# Tuning a helical minibinder against a Spirochaetota tetratricopeptide repeat protein

The binder covers a mostly helical surface on the C-terminal part of a tetratricopeptide repeat protein from Spirochaetota. A long strip of nonpolar side chains runs through this surface, with a polar patch at one end and the chain's tail at the other.

Target sequence: MSHELSPQDKVKLIRKANEFFNRGEMEKAAKLFWLTDYKDGLIRMGEYLLYQEKKPFQALHYFQKANHQQKINEIIARMLWAVGELVKKTP

Starting binder, 89 residues: QILSFEEAKELKARITRNENMTKAEVLAEIRELLKDLQKLAKKMNANDDDDDDDEEKEEIFRRIVAVLKILFALYRILKRLEEEEEEEQ

The predicted pose of the binder on its target:
Amino acid sequence: MSHELSPQDKVKLIRKANEFFNRGEMEKAAKLFWLTDYKDGLIRMGEYLLYQEKKPFQALHYFQKANHQQKINEIIARMLWAVGELVKKTP
Amino acid sequence: QILSFEEAKELKARITRNENMTKAEVLAEIRELLKDLQKLAKKMNANDDDDDDDEEKEEIFRRIVAVLKILFALYRILKRLEEEEEEEQ
Repeated sequence: MSHELSPQDKVKLIRKANEFFNRGEMEKAAKLFWLTDYKDGLIRMGEYLLYQEKKPFQALHYFQKANHQQKINEIIARMLWAVGELVKKTP
Repeated sequence: QILSFEEAKELKARITRNENMTKAEVLAEIRELLKDLQKLAKKMNANDDDDDDDEEKEEIFRRIVAVLKILFALYRILKRLEEEEEEEQ
């Protein structure tokens, strides 16, 4: 595998990834979004994992790959808040 | 010191395998991991504008995720212990 995809190959793979995503073939879509470093696709995959599958830990990896620092910080802060509230409830 | 990735992975496995922790032990672990997580979050943000050390940023991120997984495993244990206390009353 080359170190870098041609622009034409990248566009074709992104198009295919979006088709997989729209059909619900999420594992195939995720693989291609990761391979192409397609940030919008990685963010969409992260949001799917976070809100639909309720898998925030997996979602964090996609937001990190997309360099979406604001979303990472938001998720970490919400998790810290949730654990902190539990500690307060349990003396 | 802050848990390494391998130490966090072993701790999570031990917690998952052994659910006989007392409520006090669970809370003590949660408090320690919250401290670790806060330190890791500070390190991640301090390195955010440094393009030269993507390996360090990725390692810090992996450690953060590992600590969060342990915290939520401990959260489940704590919630179960609270339910058991309510049944005894």

The binder's second and third helices lie along the strip, which includes target residues F57, L60, I76, M79, L80, V83, L86 and V87. The target's Q64, N67, Q69 and N73 form the polar patch, and T90 sits in its tail.

All structures and binding effects here are computed estimates that experiments would have to confirm. Each step is compared with the parent sequence, meaning the best design up to that point. Substitutions are always in the binder.

## Step 1: L27N and V65F

L27, in helix 2, rests against the target's V87 and T90. V65, in helix 3, only grazes the target's F57, L60 and H61. With L27N and V65F, the predicted binding outlook is negative, and the parent sequence stays.

The variant has no reliable bound pose, so its contacts cannot be read. Asparagine may be too polar to cover V87, or phenylalanine too large for the valine's space, but the pair cannot be separated.

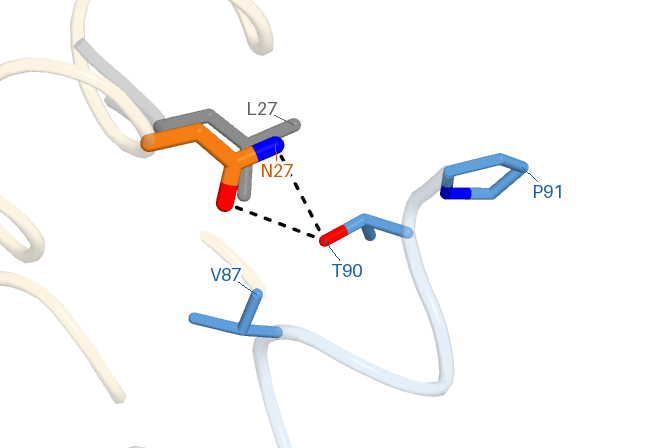
L27N near target residues V87, T90 and P91, with the old side chain in gray, the new one in orange and the target's residues in blue. Here and below, any dashes link polar atoms that lie close in one sampled model; some don't hold up in repeat predictions, and the text doesn't count them.

## Step 2: L68F

L68, in helix 3, sits against the target's F57 and M79. Here L68F is predicted to keep binding about steady, and it is not carried forward.

Phenylalanine preserves the nonpolar character that these neighbors presumably need. However, the model cannot place this variant with confidence, so the tie is weak evidence that a ring fits.

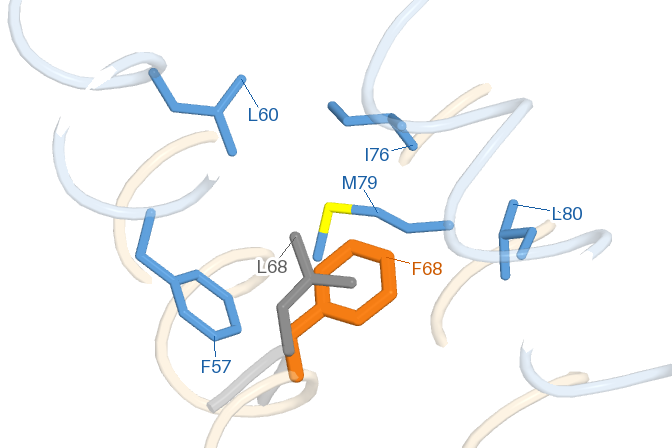
L68F with target residues F57, L60, I76, M79 and L80.

## Step 3: L34M

L34, in helix 2, touches the target's V83. Following L34M, predicted binding is greatly enhanced, and this variant becomes the parent sequence.

Methionine keeps the V83 contact and also reaches the target's L80. Its longer, unbranched side chain can bend along a surface, which probably lets it cover both nonpolar residues without crowding either.

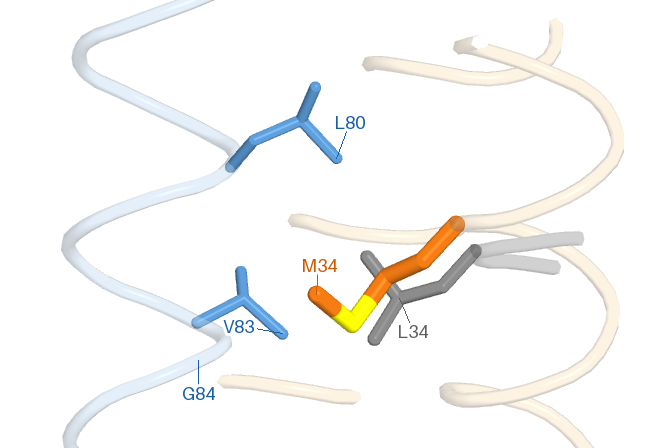
L34M with target residues L80, V83 and G84.

## Step 4: D50G and E82I

D50 lies in a loop and has no lasting target contact, while E82, in helix 3, hydrogen-bonds to the target's T90. The computed outlook for D50G with E82I is positive, and both join M34 in the parent sequence.

G50 still makes no stable contact. I82 gives up the hydrogen bond and nestles against the target's L86 and T90. Covering nonpolar surface could be worth more than an exposed hydrogen bond, though glycine may also ease the loop's geometry, and neither substitution is tested alone.

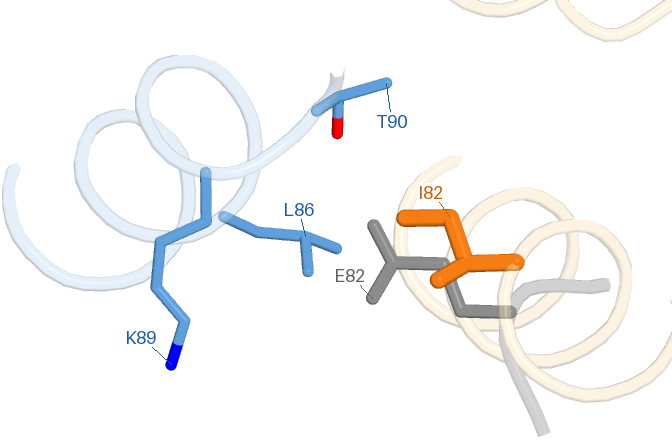
E82I with target residues L86, K89 and T90.

## Step 5: E58N

E58, in helix 3, just brushes the target's Q64. Here E58N leaves expected binding about level, so the parent sequence is unchanged.

N58 hydrogen-bonds to Q64, and the binder's F61 picks up the target's I72. A hydrogen bond at the rim often just replaces one with water, which may be why the added contacts bring no clear benefit.

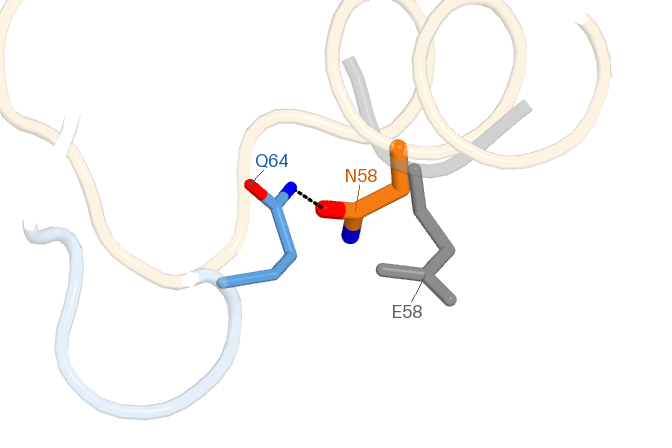
E58N beside the target's Q64.

## Step 6: L68I

The binder's L68 contacts the target's F57 and M79. Following L68I, modelled binding is reduced, and leucine stays.

Isoleucine touches the same two residues, but the surroundings shift. The binder's F72 trades the target's V83 for F57, and binder K57 loses its hydrogen bond to target Q69. Binder Q38 and M44 gain contacts with target L80 and I72, respectively. Isoleucine branches closer to the backbone than leucine or phenylalanine, and that shape may seat the helix less comfortably.

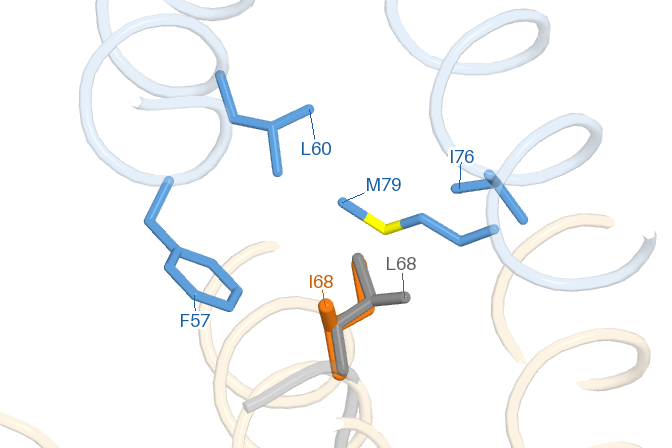
L68I with target residues F57, L60, I76 and M79.

## Step 7: D49N and R63Q

Neither D49, in helix 2, nor R63, in helix 3, stays in contact with the target. The predicted outlook for D49N with R63Q is neutral, and neither is kept.

The new amides make no lasting contact either. Removing one negative and one positive charge away from the interface plausibly changes little that the target can sense.

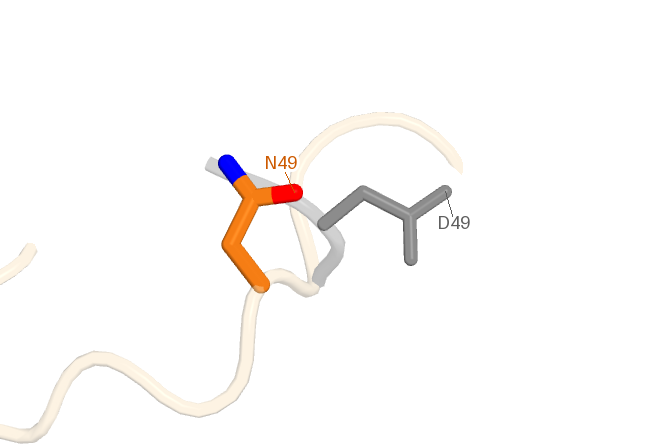
D49N, with no target residue close enough to be drawn.

## Step 8: I30M

In the current parent sequence, I30 of helix 2 only skims the target's V83 and V87. Here I30M is predicted to hold binding roughly steady, and it is not adopted.

M30 makes fuller contact with V87. The binder's R31, M34 and Q38 also gain contacts with the target's V87, G84 and L80, respectively, while binder I82 loses target L86. The gains along helix 2 may be offset by that loss on helix 3.

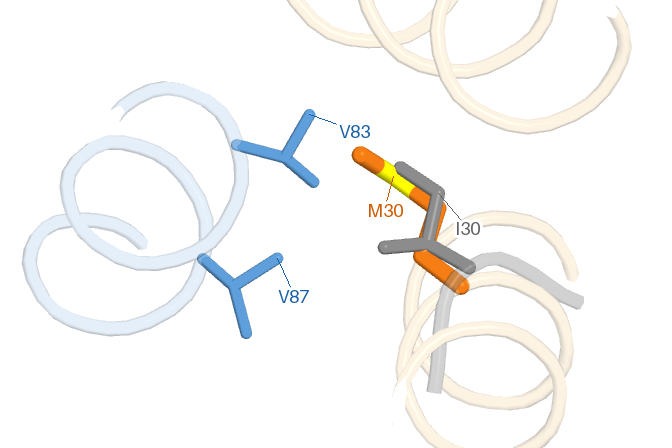
I30M with target residues V83 and V87.

## Step 9: M44H

M44, in helix 2, leans on the target's Q69. Following M44H, computed binding is essentially unaltered, so methionine remains.

Histidine hydrogen-bonds to the target's Q64 and Q69 and touches I72, while binder A41 reaches target I76. A polar ring suits this patch, but the cost of stripping water from it may cancel what the bonds provide.

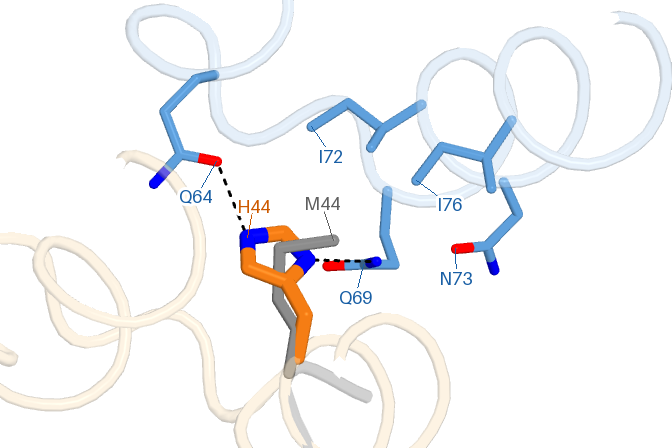
H44 from the M44H substitution, with target residues Q64, Q69, I72, N73 and I76.

## Step 10: L68R

L68 lies against the nonpolar side chains of the target's F57 and M79. For L68R, the predicted outlook is strongly negative, and the parent sequence stands.

No trustworthy pose emerges. The likely problem is a positive charge placed among greasy residues. Together with the plain drop for isoleucine and the uncertain tie for phenylalanine, this suggests that position 68 needs a nonpolar side chain and is also sensitive to shape.

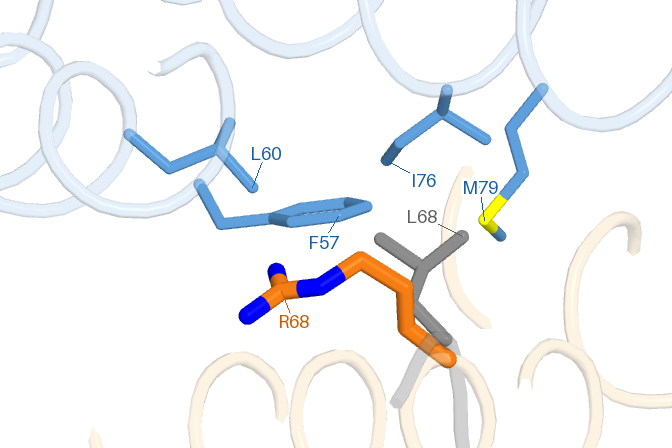
L68R with target residues F57, L60, I76 and M79.

## Step 11: D48S and E58L

D48, in helix 2, touches the target's Q69, and binder E58 has only a glancing contact with target Q64. Here D48S and E58L keep expected binding about the same, and neither is retained.

S48 has no stable target contact, whereas L58 settles against Q64. A loss and a gain could be cancelling, or both could be minor. Since asparagine at 58 also ties, that position appears permissive.

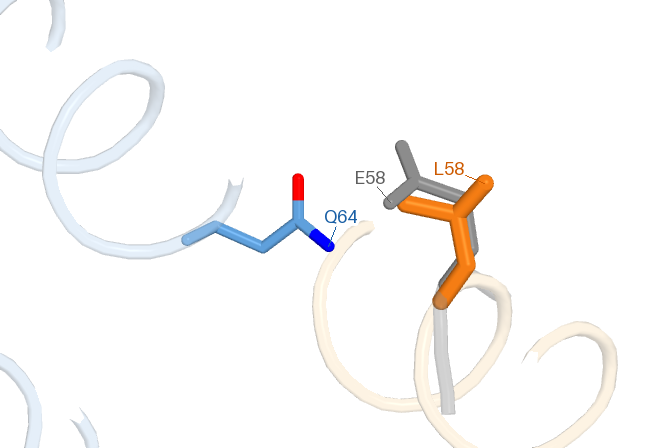
E58L beside the target's Q64.

## Step 12: M34F and K57E

The binder's M34 spans target L80 and V83, and its K57, in helix 3, hydrogen-bonds to target N67 and Q69. Following M34F and K57E, predicted binding is sharply reduced, so both original residues stay.

F34 keeps L80 but loses V83. E57 forms neither hydrogen bond and only grazes target Q64, although binder M44 gains target I72. A rigid ring may be unable to follow the surface as methionine does, and glutamate cannot donate hydrogen bonds as lysine does. Either or both could explain the drop.

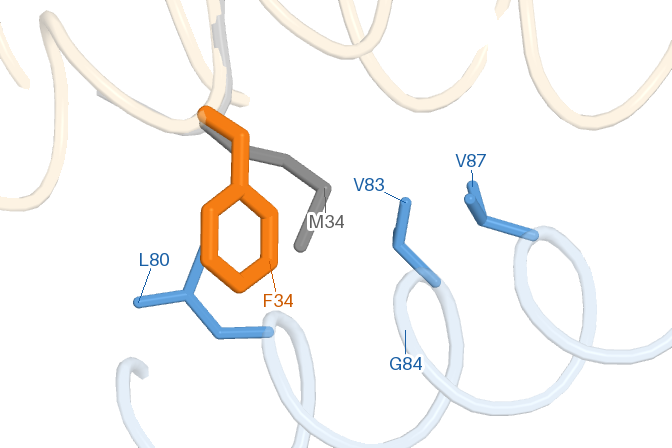
M34F with target residues L80, V83, G84 and V87.

## Step 13: K57R and Y75H

Binder K57 bonds to the target's N67 and Q69, while Y75, in helix 3, covers the target's V83 and L86. The modelled outlook for K57R with Y75H is neutral, and the parent sequence is retained.

Both new residues keep the same partners. Arginine is another long, positive hydrogen-bond donor, and histidine still offers a flat ring, so each probably does much the same job as its predecessor.

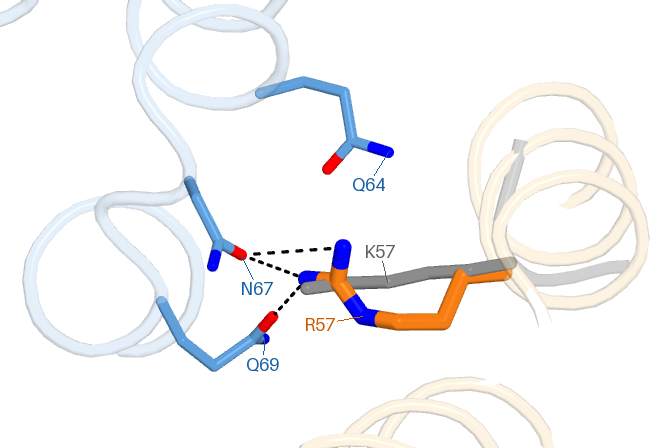
K57R with target residues Q64, N67 and Q69.

## Step 14: D48K and L71Y

Binder D48 contacts the target's Q69, and L71, in helix 3, meets the target's V83. Here D48K and L71Y lower predicted binding by a wide margin, and neither is carried forward.

K48 makes no lasting contact. Y71 reaches both L80 and V83, and binder I30 gains V83 too. However, binder M34 loses V83, L37 loses target I76, and K57 loses its bond to target Q69. The bulky tyrosine may be displacing its neighbors, though the charge reversal at 48 could also contribute.

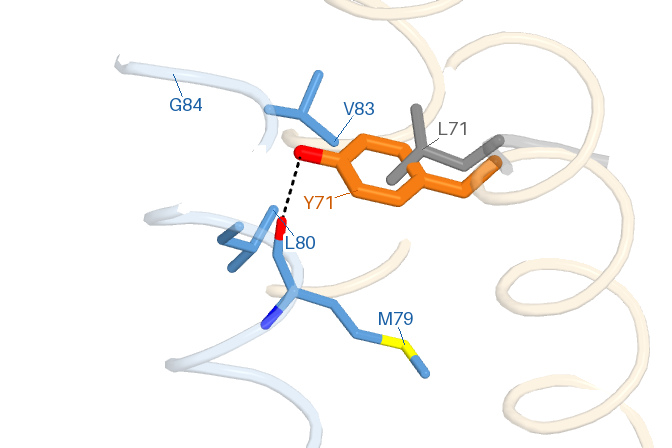
L71Y with target residues M79, L80, V83 and G84.

## Step 15: K69R and Y75H

The binder's K69, in helix 3, lies along the target's F57, and its Y75 rests on target V83 and L86. Following K69R and Y75H, expected binding is little changed, so the parent sequence stays.

R69 still meets F57, and H75 again touches V83 and L86. Lysine and arginine can both lay a long, positively tipped chain against an aromatic ring, which may make them interchangeable here.

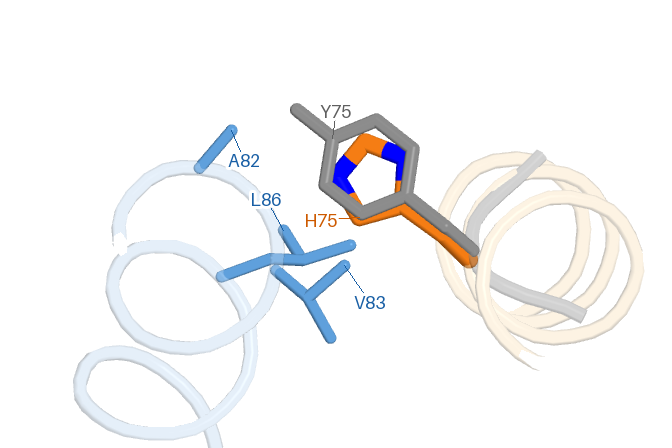
Y75H with target residues A82, V83 and L86.

## Step 16: E25Q

E25, in helix 2, has no persistent contact with the target. The computed outlook for E25Q is neutral, and it is not kept.

Glutamine makes no stable contact either, so this charge seems to matter little to the interface.

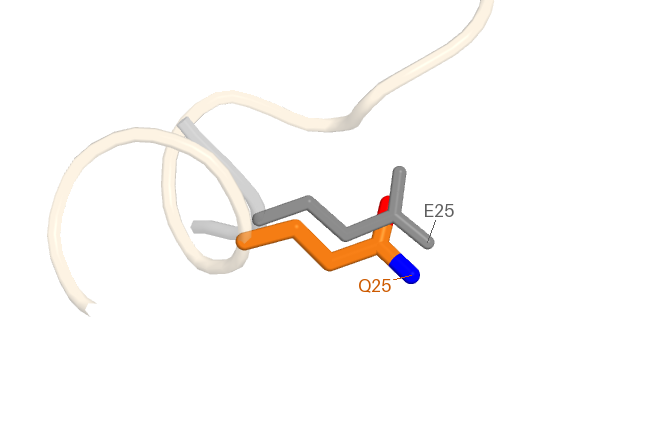
E25Q, with no target residue near enough to be shown.

## Step 17: F61K and Y75H

The binder's F61, in helix 3, sits against the target's L60, H61 and Q64, while binder Y75 covers target V83 and L86. Here F61K and Y75H are predicted to lower binding severely, and the parent sequence stands.

The model finds no dependable pose. Because Y75H appears in two neutral pairs, F61K is the likelier cause, although it is never tested alone. A flexible, charged lysine would be a poor replacement for a broad ring lying over L60 and H61.

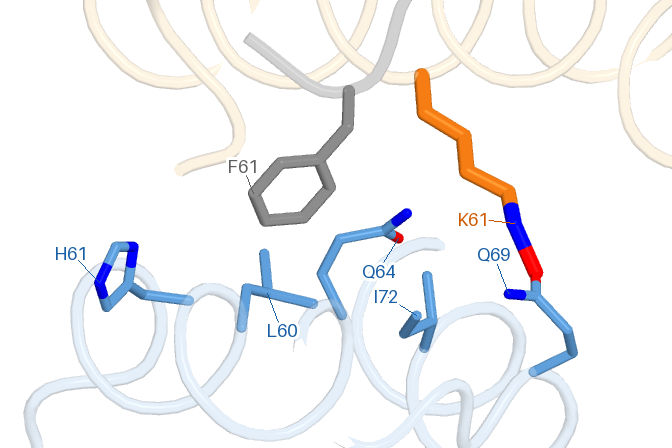
F61K with target residues L60, H61, Q64, Q69 and I72.

## The best design and what the target wants

The best design comes from step 4 and carries L34M, D50G and E82I. It is predicted to bind far better than the start, with a confidently modelled interface.

Final sequence: QILSFEEAKELKARITRNENMTKAEVLAEIRELMKDLQKLAKKMNANDDGDDDDEEKEEIFRRIVAVLKILFALYRILKRLIEEEEEEQ

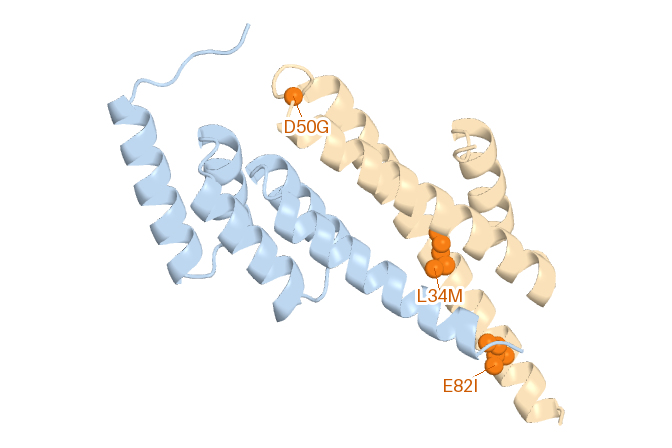
The whole final complex, with the target in pale blue, the binder in pale orange and the side chains that differ from the start as orange spheres.

The predictions favor well-fitted nonpolar side chains along the target's strip. The clearest gain is a flexible methionine at binder position 34, bridging target L80 and V83. Leucine suits position 68, against target F57 and M79, and a ring appears to suit position 61, over target L60 and H61. Binder L27, L37, I64, L71 and F72 fill out the strip. Toward the tail, tyrosine or histidine at 75 covers target V83 and L86, and isoleucine at 82, favored together with G50, meets target L86 and T90.

At the polar end, the predictions are consistent with a long, positive donor at binder position 57, reaching target N67 and Q69. Lysine or arginine also serves at binder position 69. Extra hydrogen bonds from 44 or 58, and charge removal away from the interface, bring no clear predicted gain.

The predictions argue against a charge or an isoleucine at 68, and probably against a charge at 61. Larger rings at 34, 65 and 71, asparagine at 27, lysine at 48 and glutamate at 57 also call for caution, though each is seen only as half of an unfavorable pair.